Student: The surface this nanobody covers is mostly helical, with acidic side chains lying among leucines. It belongs to a polymerase nucleotidyl transferase domain-containing protein from the Bacteroidota/Chlorobiota group.

The target sequence is: MTKTDVIDRIRAHEADLRQLGLRSLMLFGSMARGTATPASDVDFLYEFEENEATLEHFLELKALLETLLGCSVDLVSNRYASPHFRRSIRGQLERVL

The starting nanobody is: QVQLQESGGGLVQAGGSLRLSCAASGSVSSGWIFGWYRQAPGKQRELVAVIFLTATNYADSVKGRFTISRDNAKNTVYLQMDSLRPEDTAVYYCNAYSLLNSGQRYWGQGTQVTVSS

Predicted starting complex, target first:
Amino acid sequence: MTKTDVIDRIRAHEADLRQLGLRSLMLFGSMARGTATPASDVDFLYEFEENEATLEHFLELKALLETLLGCSVDLVSNRYASPHFRRSIRGQLERVL
Amino acid sequence: QVQLQESGGGLVQAGGSLRLSCAASGSVSSGWIFGWYRQAPGKQRELVAVIFLTATNYADSVKGRFTISRDNAKNTVYLQMDSLRPEDTAVYYCNAYSLLNSGQRYWGQGTQVTVSS
């Protein structure tokens, strides 16, 4: 699965994602860099709309993305990511929503 | 509290079609994840298809031939199986779980699909 496939699959279901309260979704990691293997997780930086960041919405976001992509996803909160982490992914972010 | 009942299995010739149904009873909602799995004799149970909300995915071996769908009004999940092959012969199981119950999984009893050449 290519980076373009990932982005296209997710964008086709934007309405479901917005219904969960998702504000933004950014791709990073090996998939964004073009170095992913079939064993790679797909990494996302996410942010919910104000007052939508519930445990239920997080679990549903993870389940929806894993269903769409057919593989494990790692989700990192844009709001709570550390400065060190942010530096480590600078320049590899790709906007999905 | 959740019971799943599969139906629609049977004997069919290669190239034929079957539609499996999984009727869910109990406290099931649209926020549940449903999947179809299959197990052939002497093999591990494998995922065939999964549905959550409008999102679907399939094992590579069935892509383009099988379609999972859900009728929320009937609390029923379907697996339309087209262009059947002898290697599709297996017991097919419906699976469901809610994210709110920490991933407790429910399984049906299974329905046999036999594809003859």

How do they meet?

Tutor: Numbering runs sequentially along each chain, without an antibody scheme. In the binder's CDR2 loop, Phe52 rests on target Glu60, Ala63, Leu64 and Thr67, and Ala55 on target Thr67 and Leu68. Binder Thr54, Thr56 and Asn57 add hydrogen bonds. In CDR3, Leu99 lies against target Leu59, Glu60 and Ala63, and Leu100 against target Glu56.

Each effect reflects how a model rates the predicted interface, so structures and outcomes alike are computed, not measured. We compare each variant with the reference, the best design so far.

Student: What do T54A in CDR2 and L100R in CDR3 do together?

Tutor: Predicted binding is reduced. Binder Thr54 hydrogen-bonds to target Asp16, and alanine lacks its hydroxyl, while arginine replaces the leucine beside target Glu56. The model cannot place this variant reliably, and neither substitution can be blamed alone.

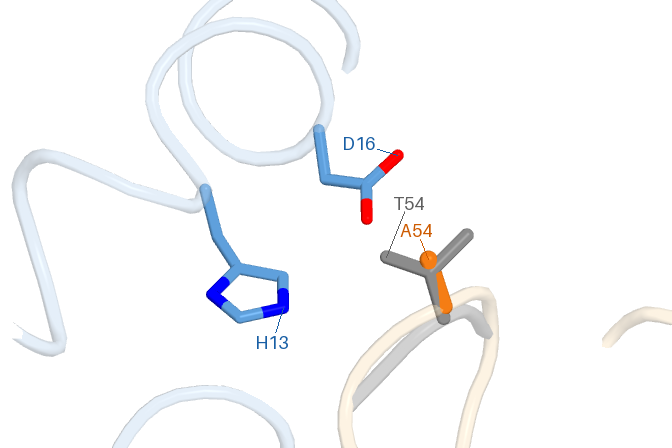
T54A near target His13 and Asp16, with the old side chain gray, the new one orange and target residues blue. Only one of the repeated predictions is pictured each time, with dashes for its possible hydrogen bonds; a bond that most other predictions lack is treated as absent in the text.

Student: And G31S, in CDR1?

Tutor: The predicted effect is positive, and this variant becomes the reference. Glycine has no consistent contact, whereas serine just reaches target Glu56 and Glu60. A small hydrogen-bond donor plausibly suits those carboxylates.

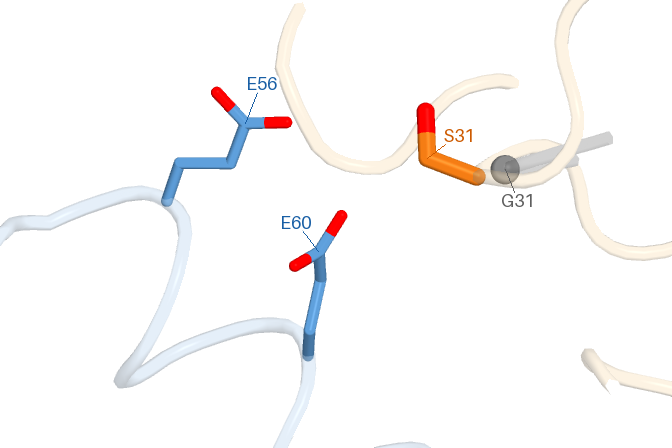
G31S beside target Glu56 and Glu60.

Student: What about V50R with A55Y, both in CDR2?

Tutor: That variant is much less likely to bind, by the model. In the reference, binder Val50 grazes target Thr67, and binder Ala55 sits against target Thr67 and Leu68. Both replacements are far larger, so crowding is possible, but there is no dependable pose to confirm it or separate their effects.

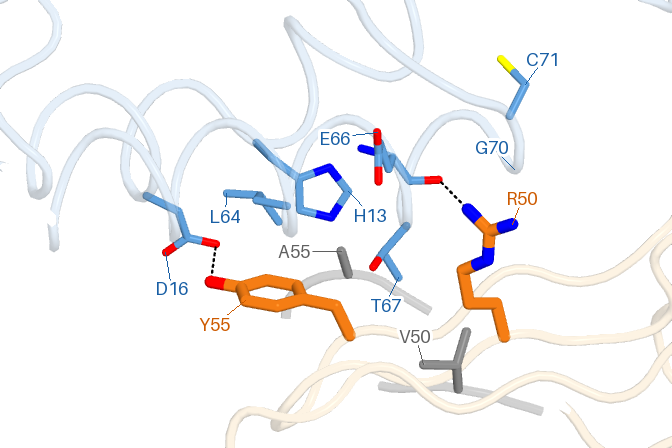
V50R and A55Y, with target residues including Asp16, Leu64 and Thr67.

Student: How does T56V fare in the same loop?

Tutor: It is predicted to weaken binding. Threonine and valine both only brush target Thr67 here, so the contacts do not explain why trading a hydroxyl for a methyl matters.

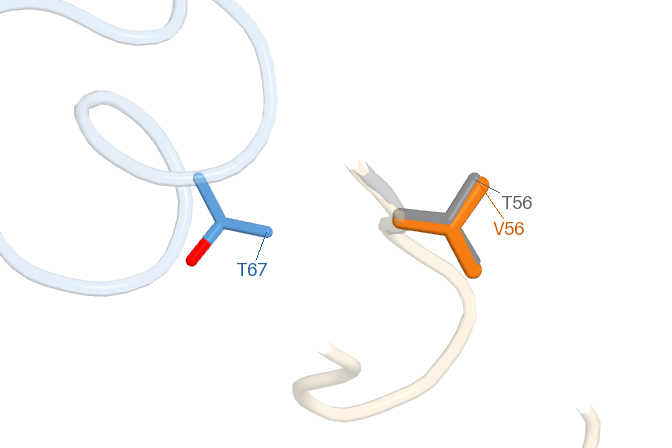
T56V next to target Thr67.

Student: And A55L alone?

Tutor: It is predicted to be strongly deleterious. Alanine's methyl fits against target Thr67 and Leu68, but with leucine the model finds no convincing arrangement. Since both are nonpolar, I infer that space is the limit.

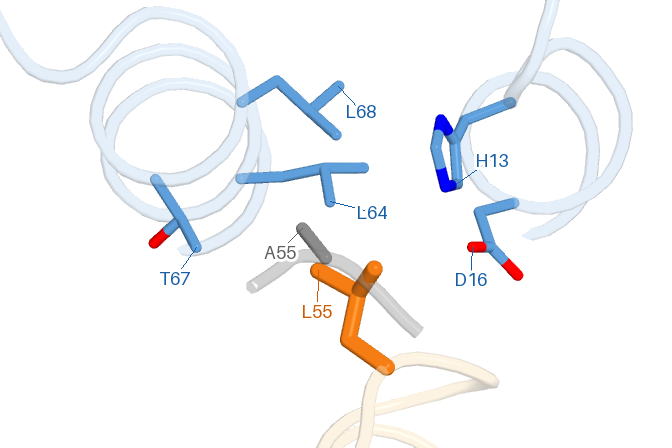
A55L with target residues including Leu64, Thr67 and Leu68.

Student: What happens with F52I?

Tutor: The predicted effect is negative. The reference's ring covers target Glu60, Ala63 and Leu64, while isoleucine meets Leu64 and Thr67. Binder Ser31, Leu53 and Asn57 gain packing against target Glu60, Asp16 and Thr67 respectively, but that apparently cannot make up for a broad aromatic face.

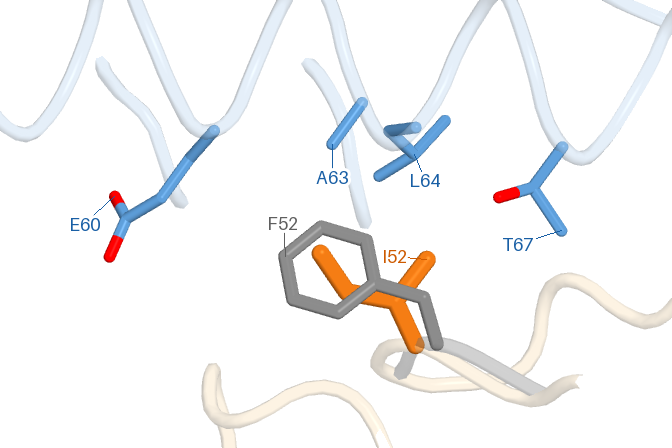
F52I against target Glu60, Ala63, Leu64 and Thr67.

Student: And leucine there, F52L?

Tutor: Predicted binding is reduced again. Leucine keeps target Ala63 and Leu64 but loses Glu60, suggesting that shape and reach matter as well as hydrophobicity.

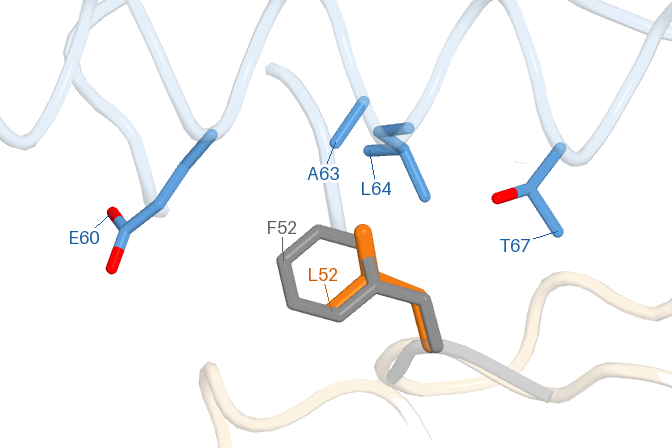
F52L against target Glu60, Ala63, Leu64 and Thr67.

Student: What comes of pairing L53I in CDR2 with L99S in CDR3?

Tutor: The pair is predicted to be beneficial, and both join G31S in the reference. Binder residue 53 exchanges packing on target Leu64 for a faint contact with Asp16. Binder Ser99 keeps only target Glu60 of the leucine's partners, and binder Val50 settles against target Thr67. These shifts offer no obvious explanation, and neither substitution can take the credit alone.

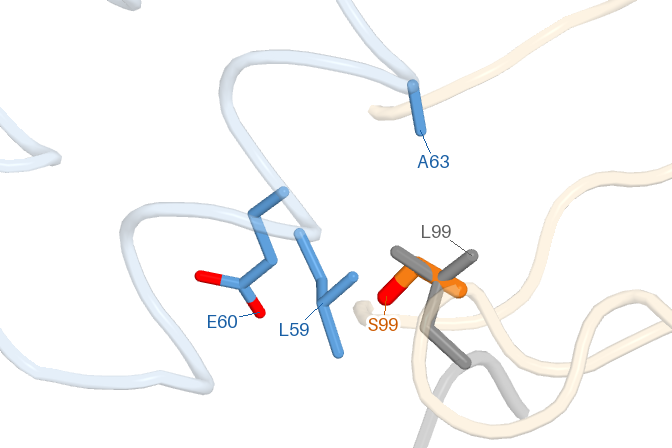
L99S near target Leu59, Glu60 and Ala63.

Student: Back in CDR1, what does S31D do?

Tutor: It is predicted to weaken binding greatly. Binder Ser31 now hydrogen-bonds to target Glu60, and aspartate replaces that donor with a negative charge. Repulsion is the likely reason, though the variant's placement is too uncertain to show it.

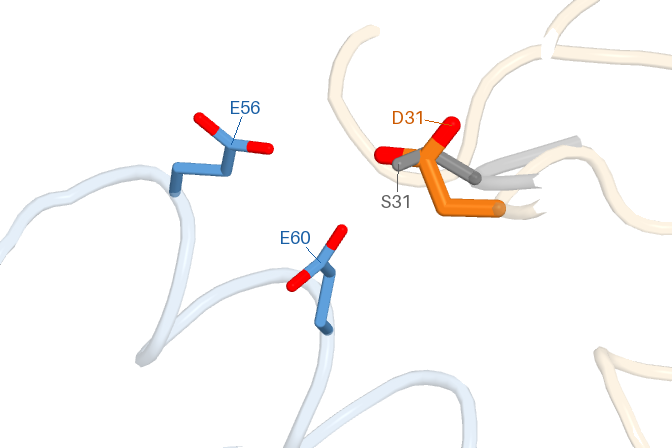
S31D laid onto the earlier design's pose, near target Glu56 and Glu60.

Student: How does F52L fare in this reference?

Tutor: Here its predicted effect is strongly negative. The binder's ring spans target Glu60, Ala63, Leu64 and Thr67, and with leucine no trustworthy pose emerges. This reference may depend more heavily on the ring.

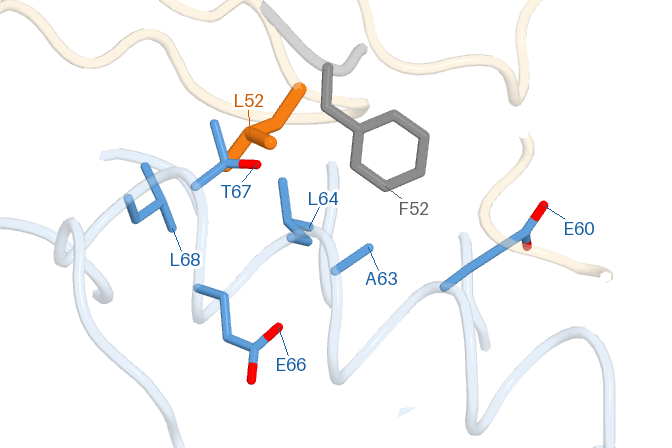
F52L superimposed on the earlier design's pose, with target residues including Glu60, Ala63, Leu64 and Thr67.

Student: And F52I on the same background?

Tutor: Predicted binding is sharply reduced. Isoleucine retains target Ala63, Leu64 and Thr67 but misses Glu60. Binder Ser31, Ile53 and Thr54 gain contacts with target Glu60, Leu20 and Asp16 respectively. However, binder Val50 and Ala55 lose their packing on target Thr67, and binder Asn57 loses its hydrogen bond to the backbone of target Leu68. The ring seems to help seat the whole loop.

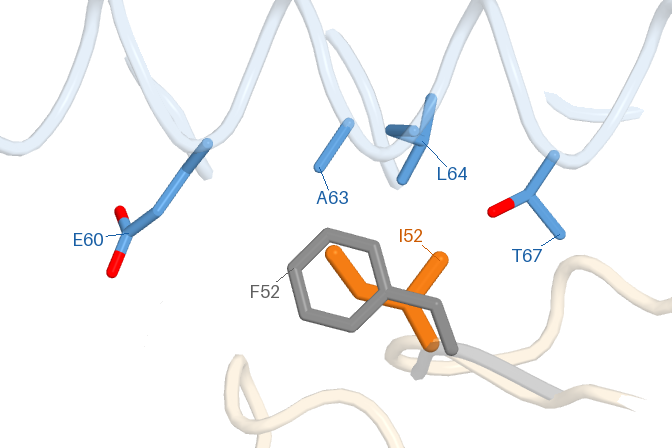
F52I beside target Glu60, Ala63, Leu64 and Thr67.

Student: What about a different ring, F52H?

Tutor: By the model, this variant is far less likely to bind. Histidine still lies against target Ala63, Leu64 and Thr67, and both it and binder Ser99 form hydrogen bonds to target Glu60. The contacts alone do not explain the loss, but a smaller, more polar ring may be costlier to bury here.

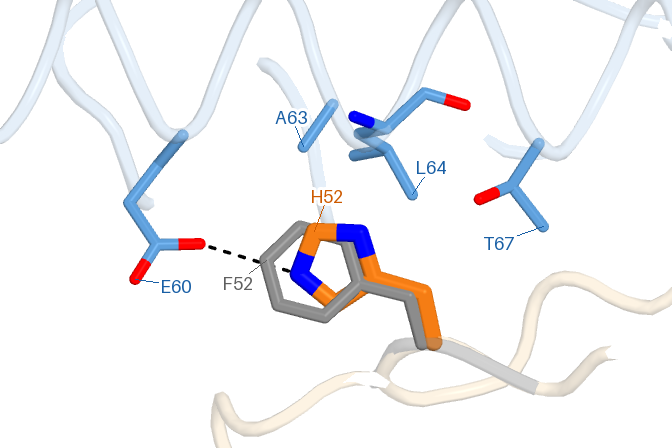
F52H with target Glu60, Ala63, Leu64 and Thr67.

Student: In CDR3, what is the effect of S99V?

Tutor: Predicted binding is improved, so Val99 enters the reference. Serine lies against target Glu60, whereas valine meets target Leu59, a natural partner for a nonpolar side chain. Binder Ser31 also gains a hydrogen bond to target Glu56. These gains apparently outweigh the packing lost by binder Val50 on target Thr67 and by binder Leu100 on target Leu59.

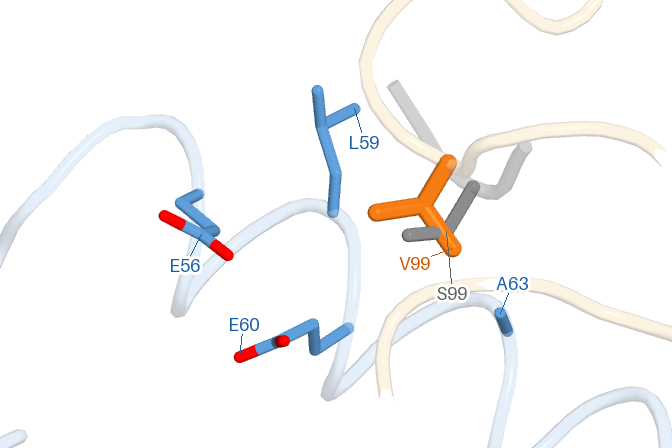
S99V among target Glu56, Leu59, Glu60 and Ala63.

Student: And I53V in CDR2?

Tutor: That substitution is predicted to be deleterious. Isoleucine rests against target Asp16, which the shorter valine hardly reaches, so the extra carbon probably supplies useful packing.

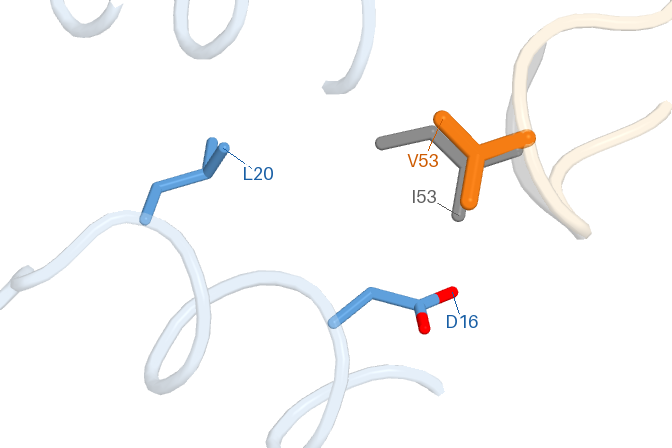
I53V near target Asp16 and Leu20.

Student: What if A55Y is combined with L100E?

Tutor: The predicted effect is large and negative, and the model cannot settle on a pose. Tyrosine may crowd the spot where binder Ala55 meets target Thr67 and Leu68. Glutamate may be repelled by target Glu56, the partner of binder Leu100. Either or both could be responsible.

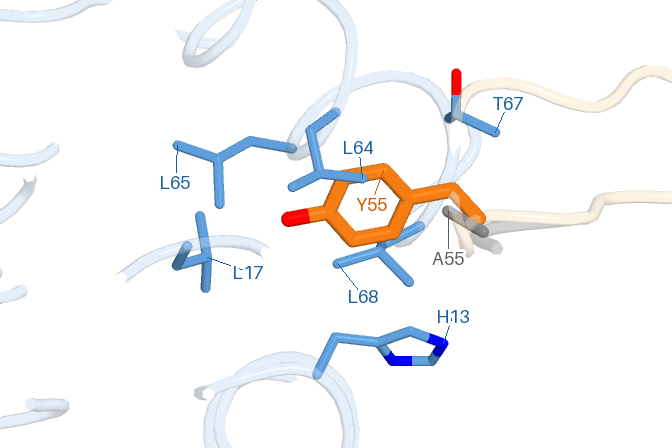
A55Y laid onto the earlier design's pose, with target residues including Leu64, Thr67 and Leu68.

Student: How about S31E?

Tutor: Predicted binding is greatly reduced. Serine hydrogen-bonds to both target Glu56 and Glu60, while glutamate puts its own negative charge close to Glu60. Together with the aspartate variant, this points to charge repulsion.

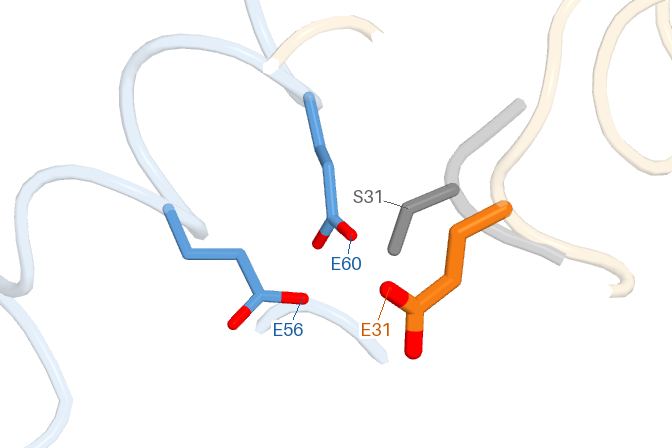
S31E beside target Glu56 and Glu60.

Student: And I53Y?

Tutor: It is predicted to weaken binding. Tyrosine keeps isoleucine's contact with target Asp16, adds Leu20, Glu60 and Leu64, and hydrogen-bonds to Glu60. Yet binder Ser31 loses its hydrogen bonds to both target glutamates. The bulky ring seems to gain its contacts at the expense of more valuable ones.

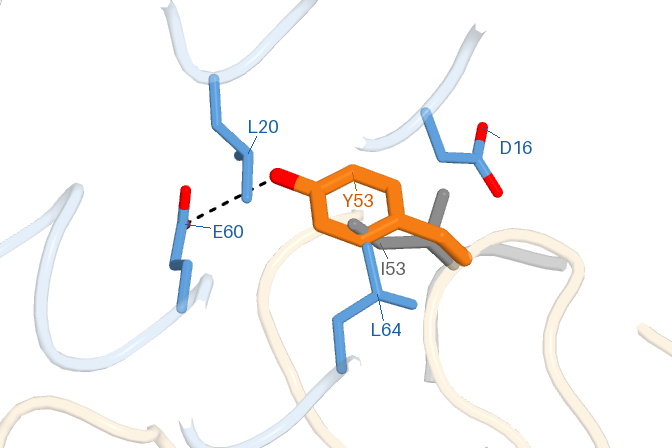
I53Y among target Asp16, Leu20, Glu60 and Leu64.

Student: Which design comes out best overall?

Tutor: The one carrying G31S, L53I and L99V, the last reached by way of serine. Its modelled interface is confident, and it is predicted to be far more likely to bind than the starting nanobody.

Its sequence is: QVQLQESGGGLVQAGGSLRLSCAASGSVSSSWIFGWYRQAPGKQRELVAVIFITATNYADSVKGRFTISRDNAKNTVYLQMDSLRPEDTAVYYCNAYSVLNSGQRYWGQGTQVTVSS

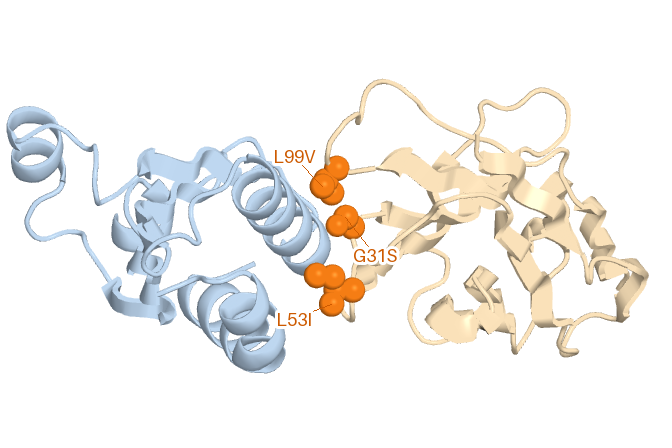
The whole final complex, with the target pale blue, the binder pale orange and side chains that differ from the start as orange spheres.

Student: So what does this target want from a binder?

Tutor: The predictions favor phenylalanine at binder position 52, spread across target Glu60, Ala63, Leu64 and Thr67, and a small alanine at 55 against target Thr67 and Leu68. At binder position 31 they favor serine, a small neutral donor for target Glu56 and Glu60. Isoleucine at 53, beside target Asp16, does better than valine or tyrosine, and valine at 99, on target Leu59, does better than serine.

The favored design also keeps hydrogen bonds from binder Thr54 to target Asp16, from the backbone of binder Thr56 to target Arg9, and from binder Asn57 to the backbone of target Thr67, with binder Leu100 against target Glu56. Of these binder positions, only 56 is varied alone, and there threonine is preferred to valine.

The predictions argue against a negative charge at binder position 31, bulk at 55, and leucine, isoleucine or histidine at 52, even where a substitution brings new contacts.